User: How does this starting antibody Fv sit on its target, NAD(P)H-quinone oxidoreductase subunit O from Synechocystis sp.?

Starting design: VH: QVQLQQSGPRLVRPSQTLSLTCAISGDSITSGGVSWSWIRQSPSRGLEWLGRTYYTSSWYNDYAVSVKSRITVNPDTSRNQFTLQLNSVTPEDTALYYCARTISDKSQEGFDYWGQGTLVTVSS VL: QSALTQPASVSGSPGQSITISCTGTSSDGGRILGVTWYQQHPDKAPKVLLYYVDKRPSGVSSRFSGSKSGNTASLTISGLQAEDQADYHCSSKLIFFPYVFGGGTKLTVL

Target: MAAKMKKGSLVRVIRAQLENSLEAQASDRRLPDYLFHSKGEVLDLNEEYALVRFYVPTPNVWLRLDQIEALA

Computed backbone of the complex, before any changes:
Amino acid sequence: MAAKMKKGSLVRVIRAQLENSLEAQASDRRLPDYLFHSKGEVLDLNEEYALVRFYVPTPNVWLRLDQIEALA
Amino acid sequence: QVQLQQSGPRLVRPSQTLSLTCAISGDSITSGGVSWSWIRQSPSRGLEWLGRTYYTSSWYNDYAVSVKSRITVNPDTSRNQFTLQLNSVTPEDTALYYCARTISDKSQEGFDYWGQGTLVTVSS
Amino acid sequence: QSALTQPASVSGSPGQSITISCTGTSSDGGRILGVTWYQQHPDKAPKVLLYYVDKRPSGVSSRFSGSKSGNTASLTISGLQAEDQADYHCSSKLIFFPYVFGGGTKLTVL
């Protein structure tokens, strides 16, 4: 069953989807560790993107919906 | 009340390093959920974000592609300040330089506190 | 070149409404996800008018409103006043972490 993304959903980043993205090419090639090792919470979303807050006190990040996956 | 106070030289010769400092009062440079940026403004390019630093369990930096080979942004926790170093400057780096903090709202879209600005001229 | 396109100038008479646009210019990174608008008077740092498209900070007049449709954000100033004469900038946080600004719009109040 496909996961339904909404505000409050817990998520994690899909490493392969982020590392191969155009967004990663626009940044320094070294991505912060917390993207891959912390759970995130969806604060807001639209049809393509989610604003994600990680469980460490970091800047929030807009990610594509296909770069994240819901946790249980 | 958050205030950002800038300091540094206003004249830099070509090929040298531009160095500016931003001192923070009313907030901590290690505050979670915000980041600390340098932004410059020139007639030819308008406002241009250069880079940022922020703290979570360790320090992270992000730099604009256009300057990433020449820029360093360093935090100084003991003085509650951060610096810009831009190497190998040319006259095209002449601009009004600002430091700024991200909006602390959950969106973090934009910059709510700005330093007073420092006009840096790169000239022989 | 700015990744966000704004008109170079707009003008209006006192009491009128005007709208300033901000449009992403690139298929690869000019997407507008949230937008922040700034007002800048001569010799002053930019001041936030709206953030996250339409949210207004405390102390900013309700004459300033924002909207977004597709890849274009709009700032509307209603009841135009002489003190609204200034430069207006948009910014967007790109996907992930870089920020970009529009080229700026000079508003003249006639």

Advisor: The model finds no placement for it that can be trusted. All structures and binding outcomes here are predictions, with no affinity measurements behind them. Residues are numbered sequentially along each chain, not by an antibody scheme, and binder residues are marked VH or VL.

User: What does the first trial, VL F96L in CDR-L3, do?

Advisor: The predicted chance of binding stays about the same. VL Phe96 has no dependable contacts to compare, while the leucine rests against target Glu23 and shares a backbone hydrogen bond with target Trp62. The substitution is not kept.

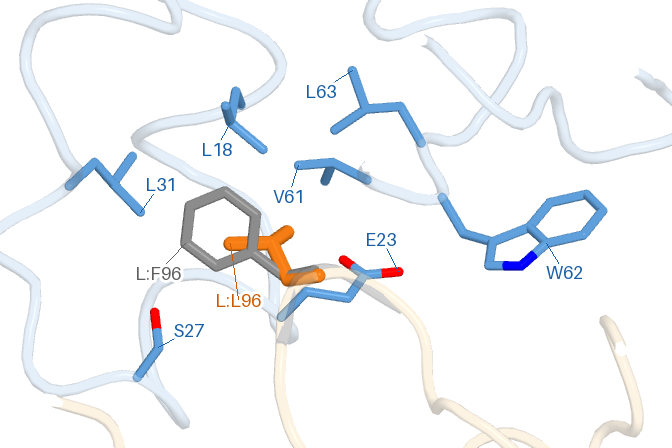
VL F96L, old side chain gray and new orange, with target residues including Glu23 and Trp62 in blue. Throughout, dashed lines are the polar contacts of just the one model drawn; the text follows the consensus of the predictions, so the two can differ.

User: What about VH Q108I with VL D28Y and F97Y?

Advisor: Binding is about as likely as before, by the model. CDR-H3 trades an amide for a hydrocarbon, CDR-L1 loses a negative charge and CDR-L3 gains a hydroxyl, but the placement remains uncertain.

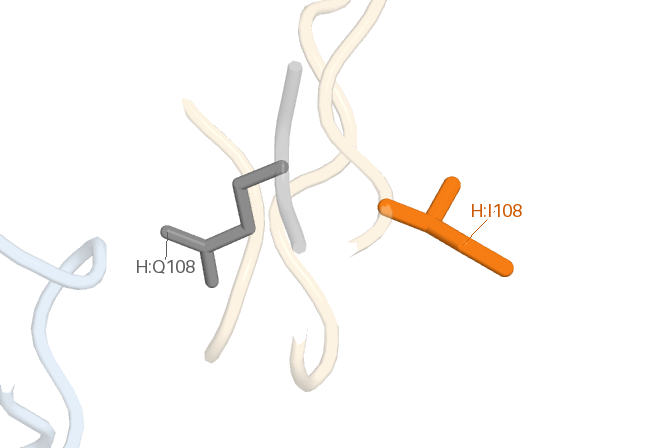
VH Q108I, with the old binder laid onto the new pose and no target residue near enough to draw.

User: And two tyrosines, VH G33Y and T56Y?

Advisor: The model makes this design less likely to bind than the start. Both substitutions add bulky rings, in CDR-H1 and CDR-H2, but there are no reliable contacts to explain the decline.

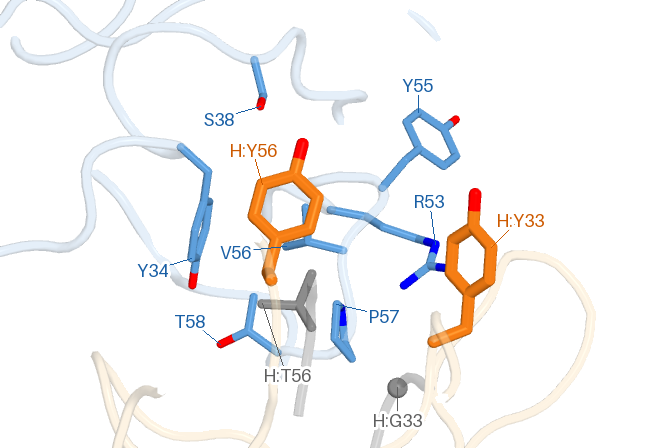
VH G33Y and T56Y with target residues including Tyr34, Arg53 and Pro57.

User: How do VL R31W and L33W fare?

Advisor: Predicted binding becomes less likely. CDR-L1 exchanges a positive charge and an aliphatic side chain for large indole rings. Neither version docks convincingly, so the cause is unclear.

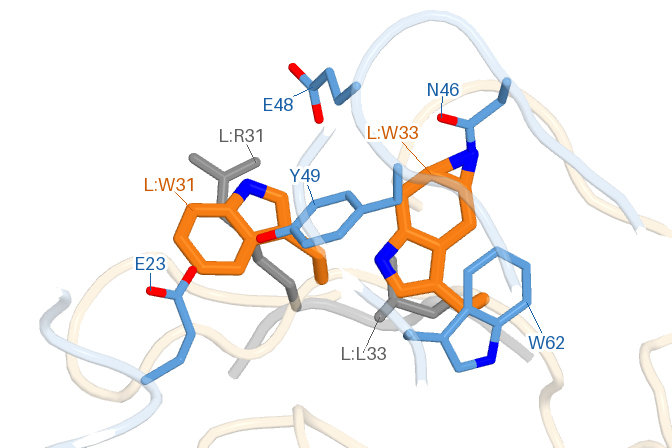
VL R31W and L33W with target residues including Glu48, Tyr49 and Trp62.

User: What happens with VH G32L and T56V?

Advisor: The model sees little difference in the likelihood of binding. Leucine adds bulk to CDR-H1, and valine replaces a CDR-H2 hydroxyl with a methyl. The extra hydrophobic surface does not settle the binder.

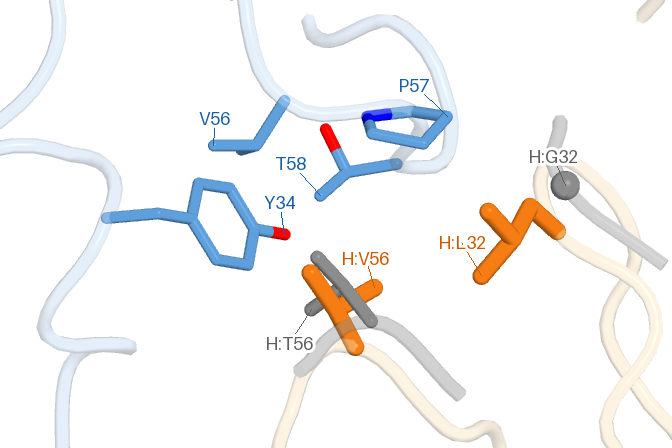
VH G32L and T56V with target Tyr34, Val56, Pro57 and Thr58.

User: And VL F97S alone?

Advisor: It is less likely to bind, by the model. Serine removes an aromatic ring from CDR-L3, whereas tyrosine here belongs to a neutral trial. That suggests a ring is useful, though no trustworthy contacts show why.

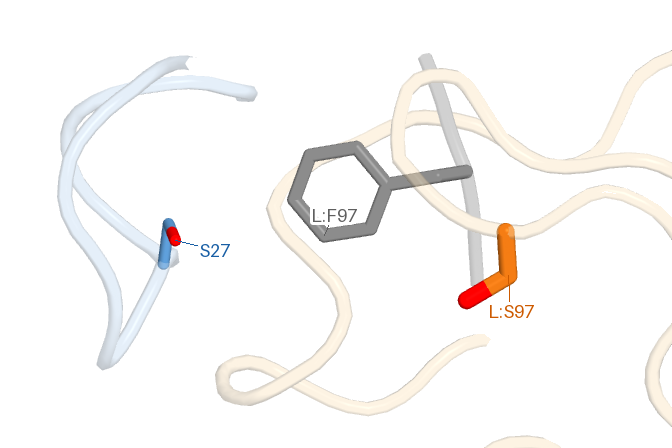
VL F97S with target Ser27.

User: What does VH Q108E do?

Advisor: It leaves the modelled chance of binding roughly level. The glutamine's position is uncertain, and the glutamate finds no consistent target partner for its negative charge.

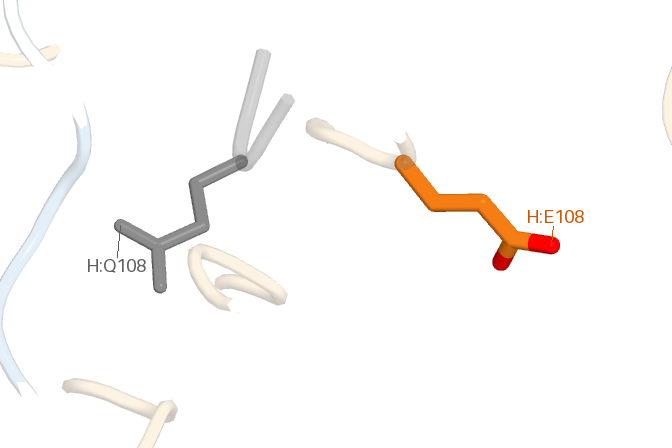
VH Q108E, with the old binder overlaid on the new pose and no target residue within drawing range.

User: How about VH T56Y by itself?

Advisor: By the model, binding is about as likely as at the start, with the docking still unresolved. The earlier decline with VH G33Y therefore does not appear to come from this tyrosine alone.

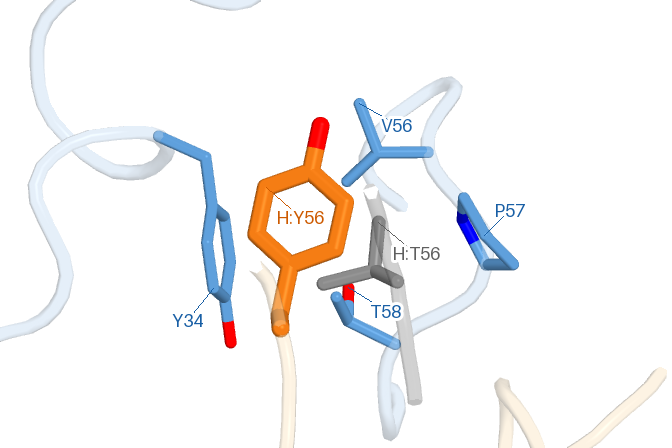
VH T56Y with target Tyr34, Val56, Pro57 and Thr58.

User: What about VH Y54M with Q108S?

Advisor: The predicted likelihood of binding hardly moves. CDR-H2 swaps a ring for a flexible thioether and CDR-H3 gets a shorter polar side chain, with no clear interface before or after. The start remains the best design so far.

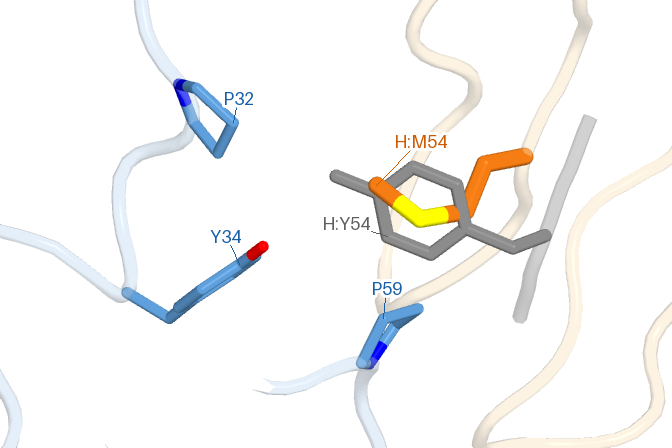
VH Y54M with target Pro32, Tyr34 and Pro59.

User: And VH G33Y with VL I95P and F96L?

Advisor: This design is far more likely to bind, by the model, and becomes the best design so far, with all three substitutions carried forward. A defined interface replaces the uncertain one. VH Tyr33 lies against target Arg53 and Pro57, sharing a backbone hydrogen bond with the latter. VL Pro95 meets target Glu23, Tyr49 and Trp62, and bonds backbone to backbone with that tryptophan. VL Leu96 nestles against target Leu18, Glu23, Ala24 and Ser27.

Proline may stiffen CDR-L3 while offering its ring to the target's aromatics. It is never tried alone, however, so the gain belongs to the combination.

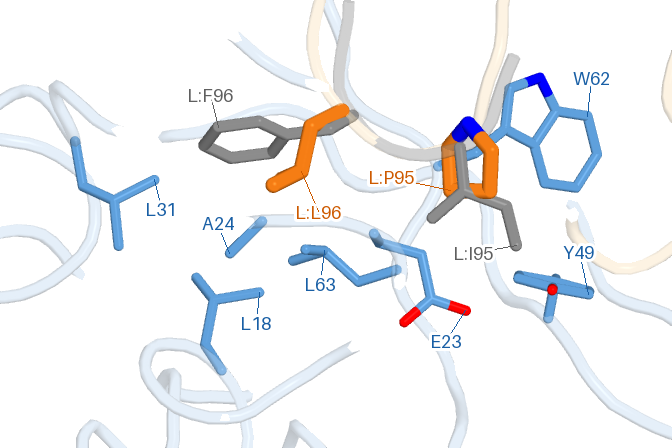
VL I95P and F96L with target residues including Leu18, Glu23, Tyr49 and Trp62.

User: From there, what do VH Y33Q, T56W and Q108Y do?

Advisor: They make binding less likely in the model and are dropped. Beforehand, VH Tyr33 contacts target Arg53 and Pro57, VH Thr56 touches target Pro57 and Thr58, and VH Gln108 meets target Pro59 and the Asn60 backbone. Afterwards the binder has no reliable placement, and no single substitution can be blamed.

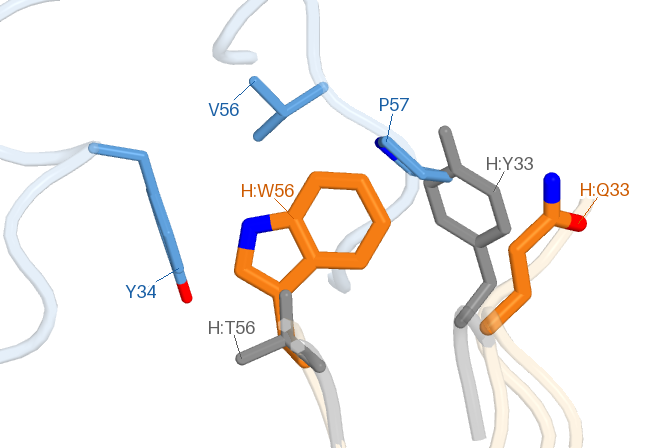
VH Y33Q and T56W, with the old binder laid onto the new pose, beside target Tyr34, Val56 and Pro57.

User: What about VH T56Y with VL R31K?

Advisor: The model finds this pair more likely to bind, giving a new best design so far. VH Tyr56 keeps the threonine's contacts with target Pro57 and Thr58 and also reaches target Tyr34 and Val56. VL Lys31 preserves the arginine's salt bridge to target Glu48 but leaves target Tyr49.

The binder also shifts, forming salt bridges from VH Asp62 to target Arg29 and from VH Lys68 to target Asp28, while VH Gln108 leaves target Pro59. Since VH T56Y is neutral on the starting design, its ring may help only once the binder is seated, or the lysine may contribute.

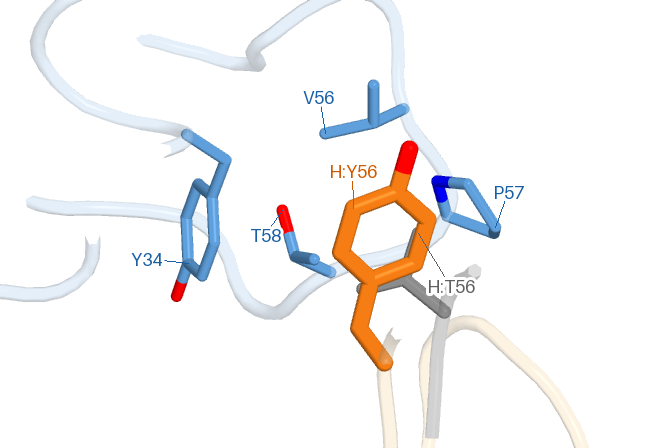
VH T56Y beside target Tyr34, Val56, Pro57 and Thr58.

User: How do VH Y33I and S104N compare with that?

Advisor: Binding is predicted to be less likely, so neither stays. VH Ile33 touches target Thr58 and Pro59, giving up the tyrosine's packing and hydrogen bonds with target Arg53 and Pro57. VH Ser104 sits against target Pro59 and hydrogen-bonds to Asn60, whereas the larger asparagine makes no lasting contact. The binder shifts, bringing CDR-H2 onto target Arg30, which apparently does not make up for the losses.

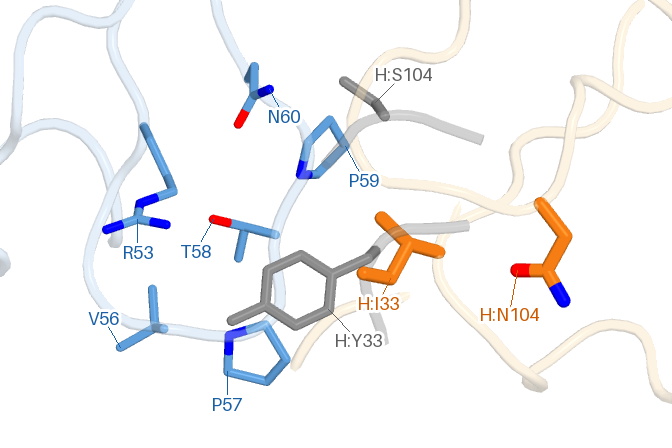
VH Y33I and S104N with target residues including Arg53, Pro57, Pro59 and Asn60.

User: And VH Y54F with N61W?

Advisor: This variant is less likely to bind, by the model, and is set aside. VH Phe54 still lies against target Pro59 but lacks the hydroxyl for a hydrogen bond to target Tyr34. VH Trp61 only grazes target Asp28, and the backbone hydrogen bond from VH Asn61 to target Arg29 disappears, as does the VH Asp62 salt bridge. These polar links plausibly outweigh the new hydrogen bonds from VH Asp62 to target Ser27 and Asp28.

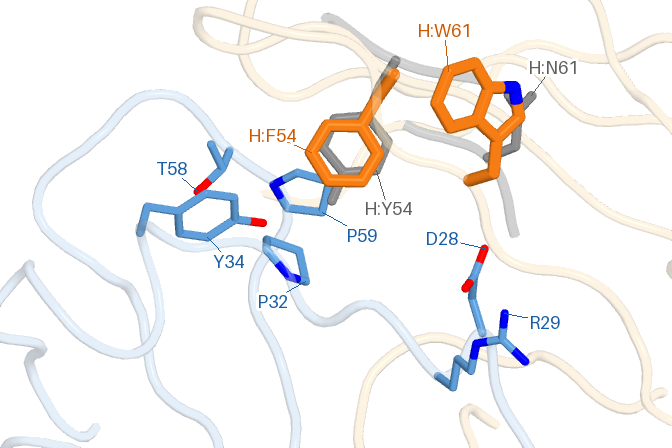
VH Y54F and N61W with target residues including Asp28, Arg29, Tyr34 and Pro59.

User: What happens with VH R52Y plus VL G34Y and K93Y?

Advisor: The modelled chance of binding falls sharply, and none is kept. In the best design so far, VH Arg52 rests on target Pro59, VL Gly34 brushes target Trp62, and VL Lys93 contacts that tryptophan while hydrogen-bonding to the target Asn60 backbone. With the tyrosines, no dependable docking remains. The rings may overcrowd this region, though losing two positive charges could also matter.

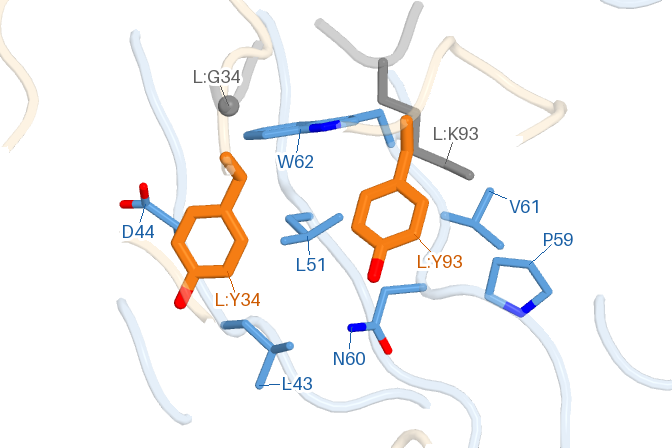
VL G34Y and K93Y with target residues including Leu51, Pro59, Asn60 and Trp62.

User: What does VL L94A do?

Advisor: It makes binding slightly more likely, by the model, and is carried forward. The leucine only skims target Trp62, while the alanine packs against it, perhaps because a smaller side chain lets CDR-L3 settle closer. Elsewhere, VH Glu109 gains a hydrogen bond to target Asn60 and VL Leu33 reaches target Asp44 and Leu45, although VH Lys68 loses its salt bridge to target Asp28.

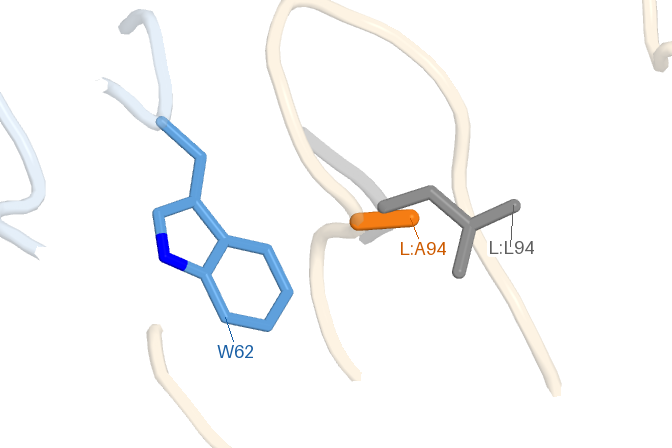
VL L94A with target Trp62.

User: And VH S104N with K106Y?

Advisor: The pair is slightly less likely to bind in the model and is not kept. VH Asn104 still touches target Pro59 but loses the serine's hydrogen bonds to target Asn60. VH Tyr106 gives up the lysine's salt bridge to target Glu41 and contact with Arg53, instead lying against target Leu43 and Leu51 and bonding to the Leu43 backbone. These new contacts may partly offset the losses.

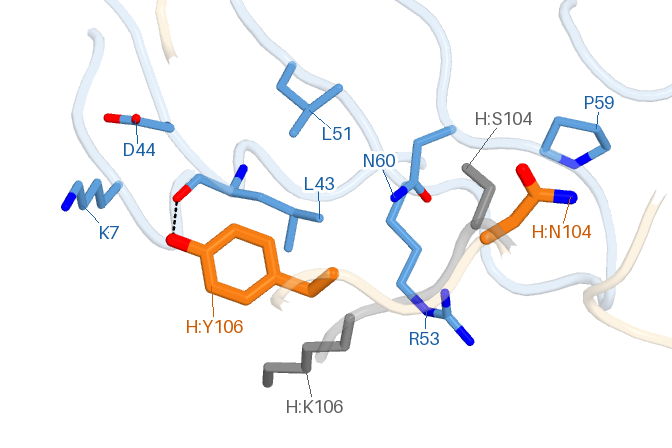
VH S104N and K106Y with target residues including Leu43, Leu51, Pro59 and Asn60.

User: Which design comes out best overall?

Advisor: The one carrying VH G33Y and T56Y with VL R31K, L94A, I95P and F96L. By the model it is far more likely to bind than the start, though confidence in its interface is only moderate.

Final design: VH: QVQLQQSGPRLVRPSQTLSLTCAISGDSITSGYVSWSWIRQSPSRGLEWLGRTYYYSSWYNDYAVSVKSRITVNPDTSRNQFTLQLNSVTPEDTALYYCARTISDKSQEGFDYWGQGTLVTVSS VL: QSALTQPASVSGSPGQSITISCTGTSSDGGKILGVTWYQQHPDKAPKVLLYYVDKRPSGVSSRFSGSKSGNTASLTISGLQAEDQADYHCSSKAPLFPYVFGGGTKLTVL

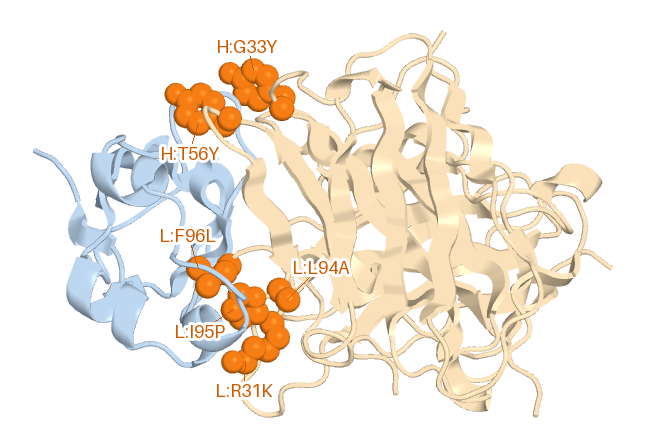
The whole final complex, target pale blue and binder pale orange, with side chains that differ from the start as orange spheres.

User: What does this target want from a binder?

Advisor: The predictions favor covering the target's stretch from Val56 to Trp62 with both chains. Tyrosines at VH 33, 54 and 56 lay rings against the loop holding target Pro57 and Pro59, and the latter two also reach target Tyr34. Around target Trp62, the favored CDR-L3 has compact Ala94 and Pro95, followed by Leu96 against target Glu23 and Ala24 and aromatic Phe97 against target Pro32 and Val61. VL Leu33 adds hydrophobic contact with target Tyr49, Leu51 and Trp62.

Polar partners complete the predicted fit. Small VH Ser104, along with VH Glu109, VL Tyr52 and VL Lys93, hydrogen-bonds to target Asn60, while VH Lys106 and VL Lys68 pair with target Glu41 and Asp44, respectively.

The predictions disfavor serine at VL 97. They also disfavor combinations that replace VH Tyr33 or Ser104, strip polar links from CDR-H2, put tryptophans at VL 31 and 33, or, most strongly, put tyrosines at VH 52, VL 34 and VL 93. Added bulk alone does not seem to help, and the largest predicted gain comes from changing CDR-H1 and CDR-L3 together.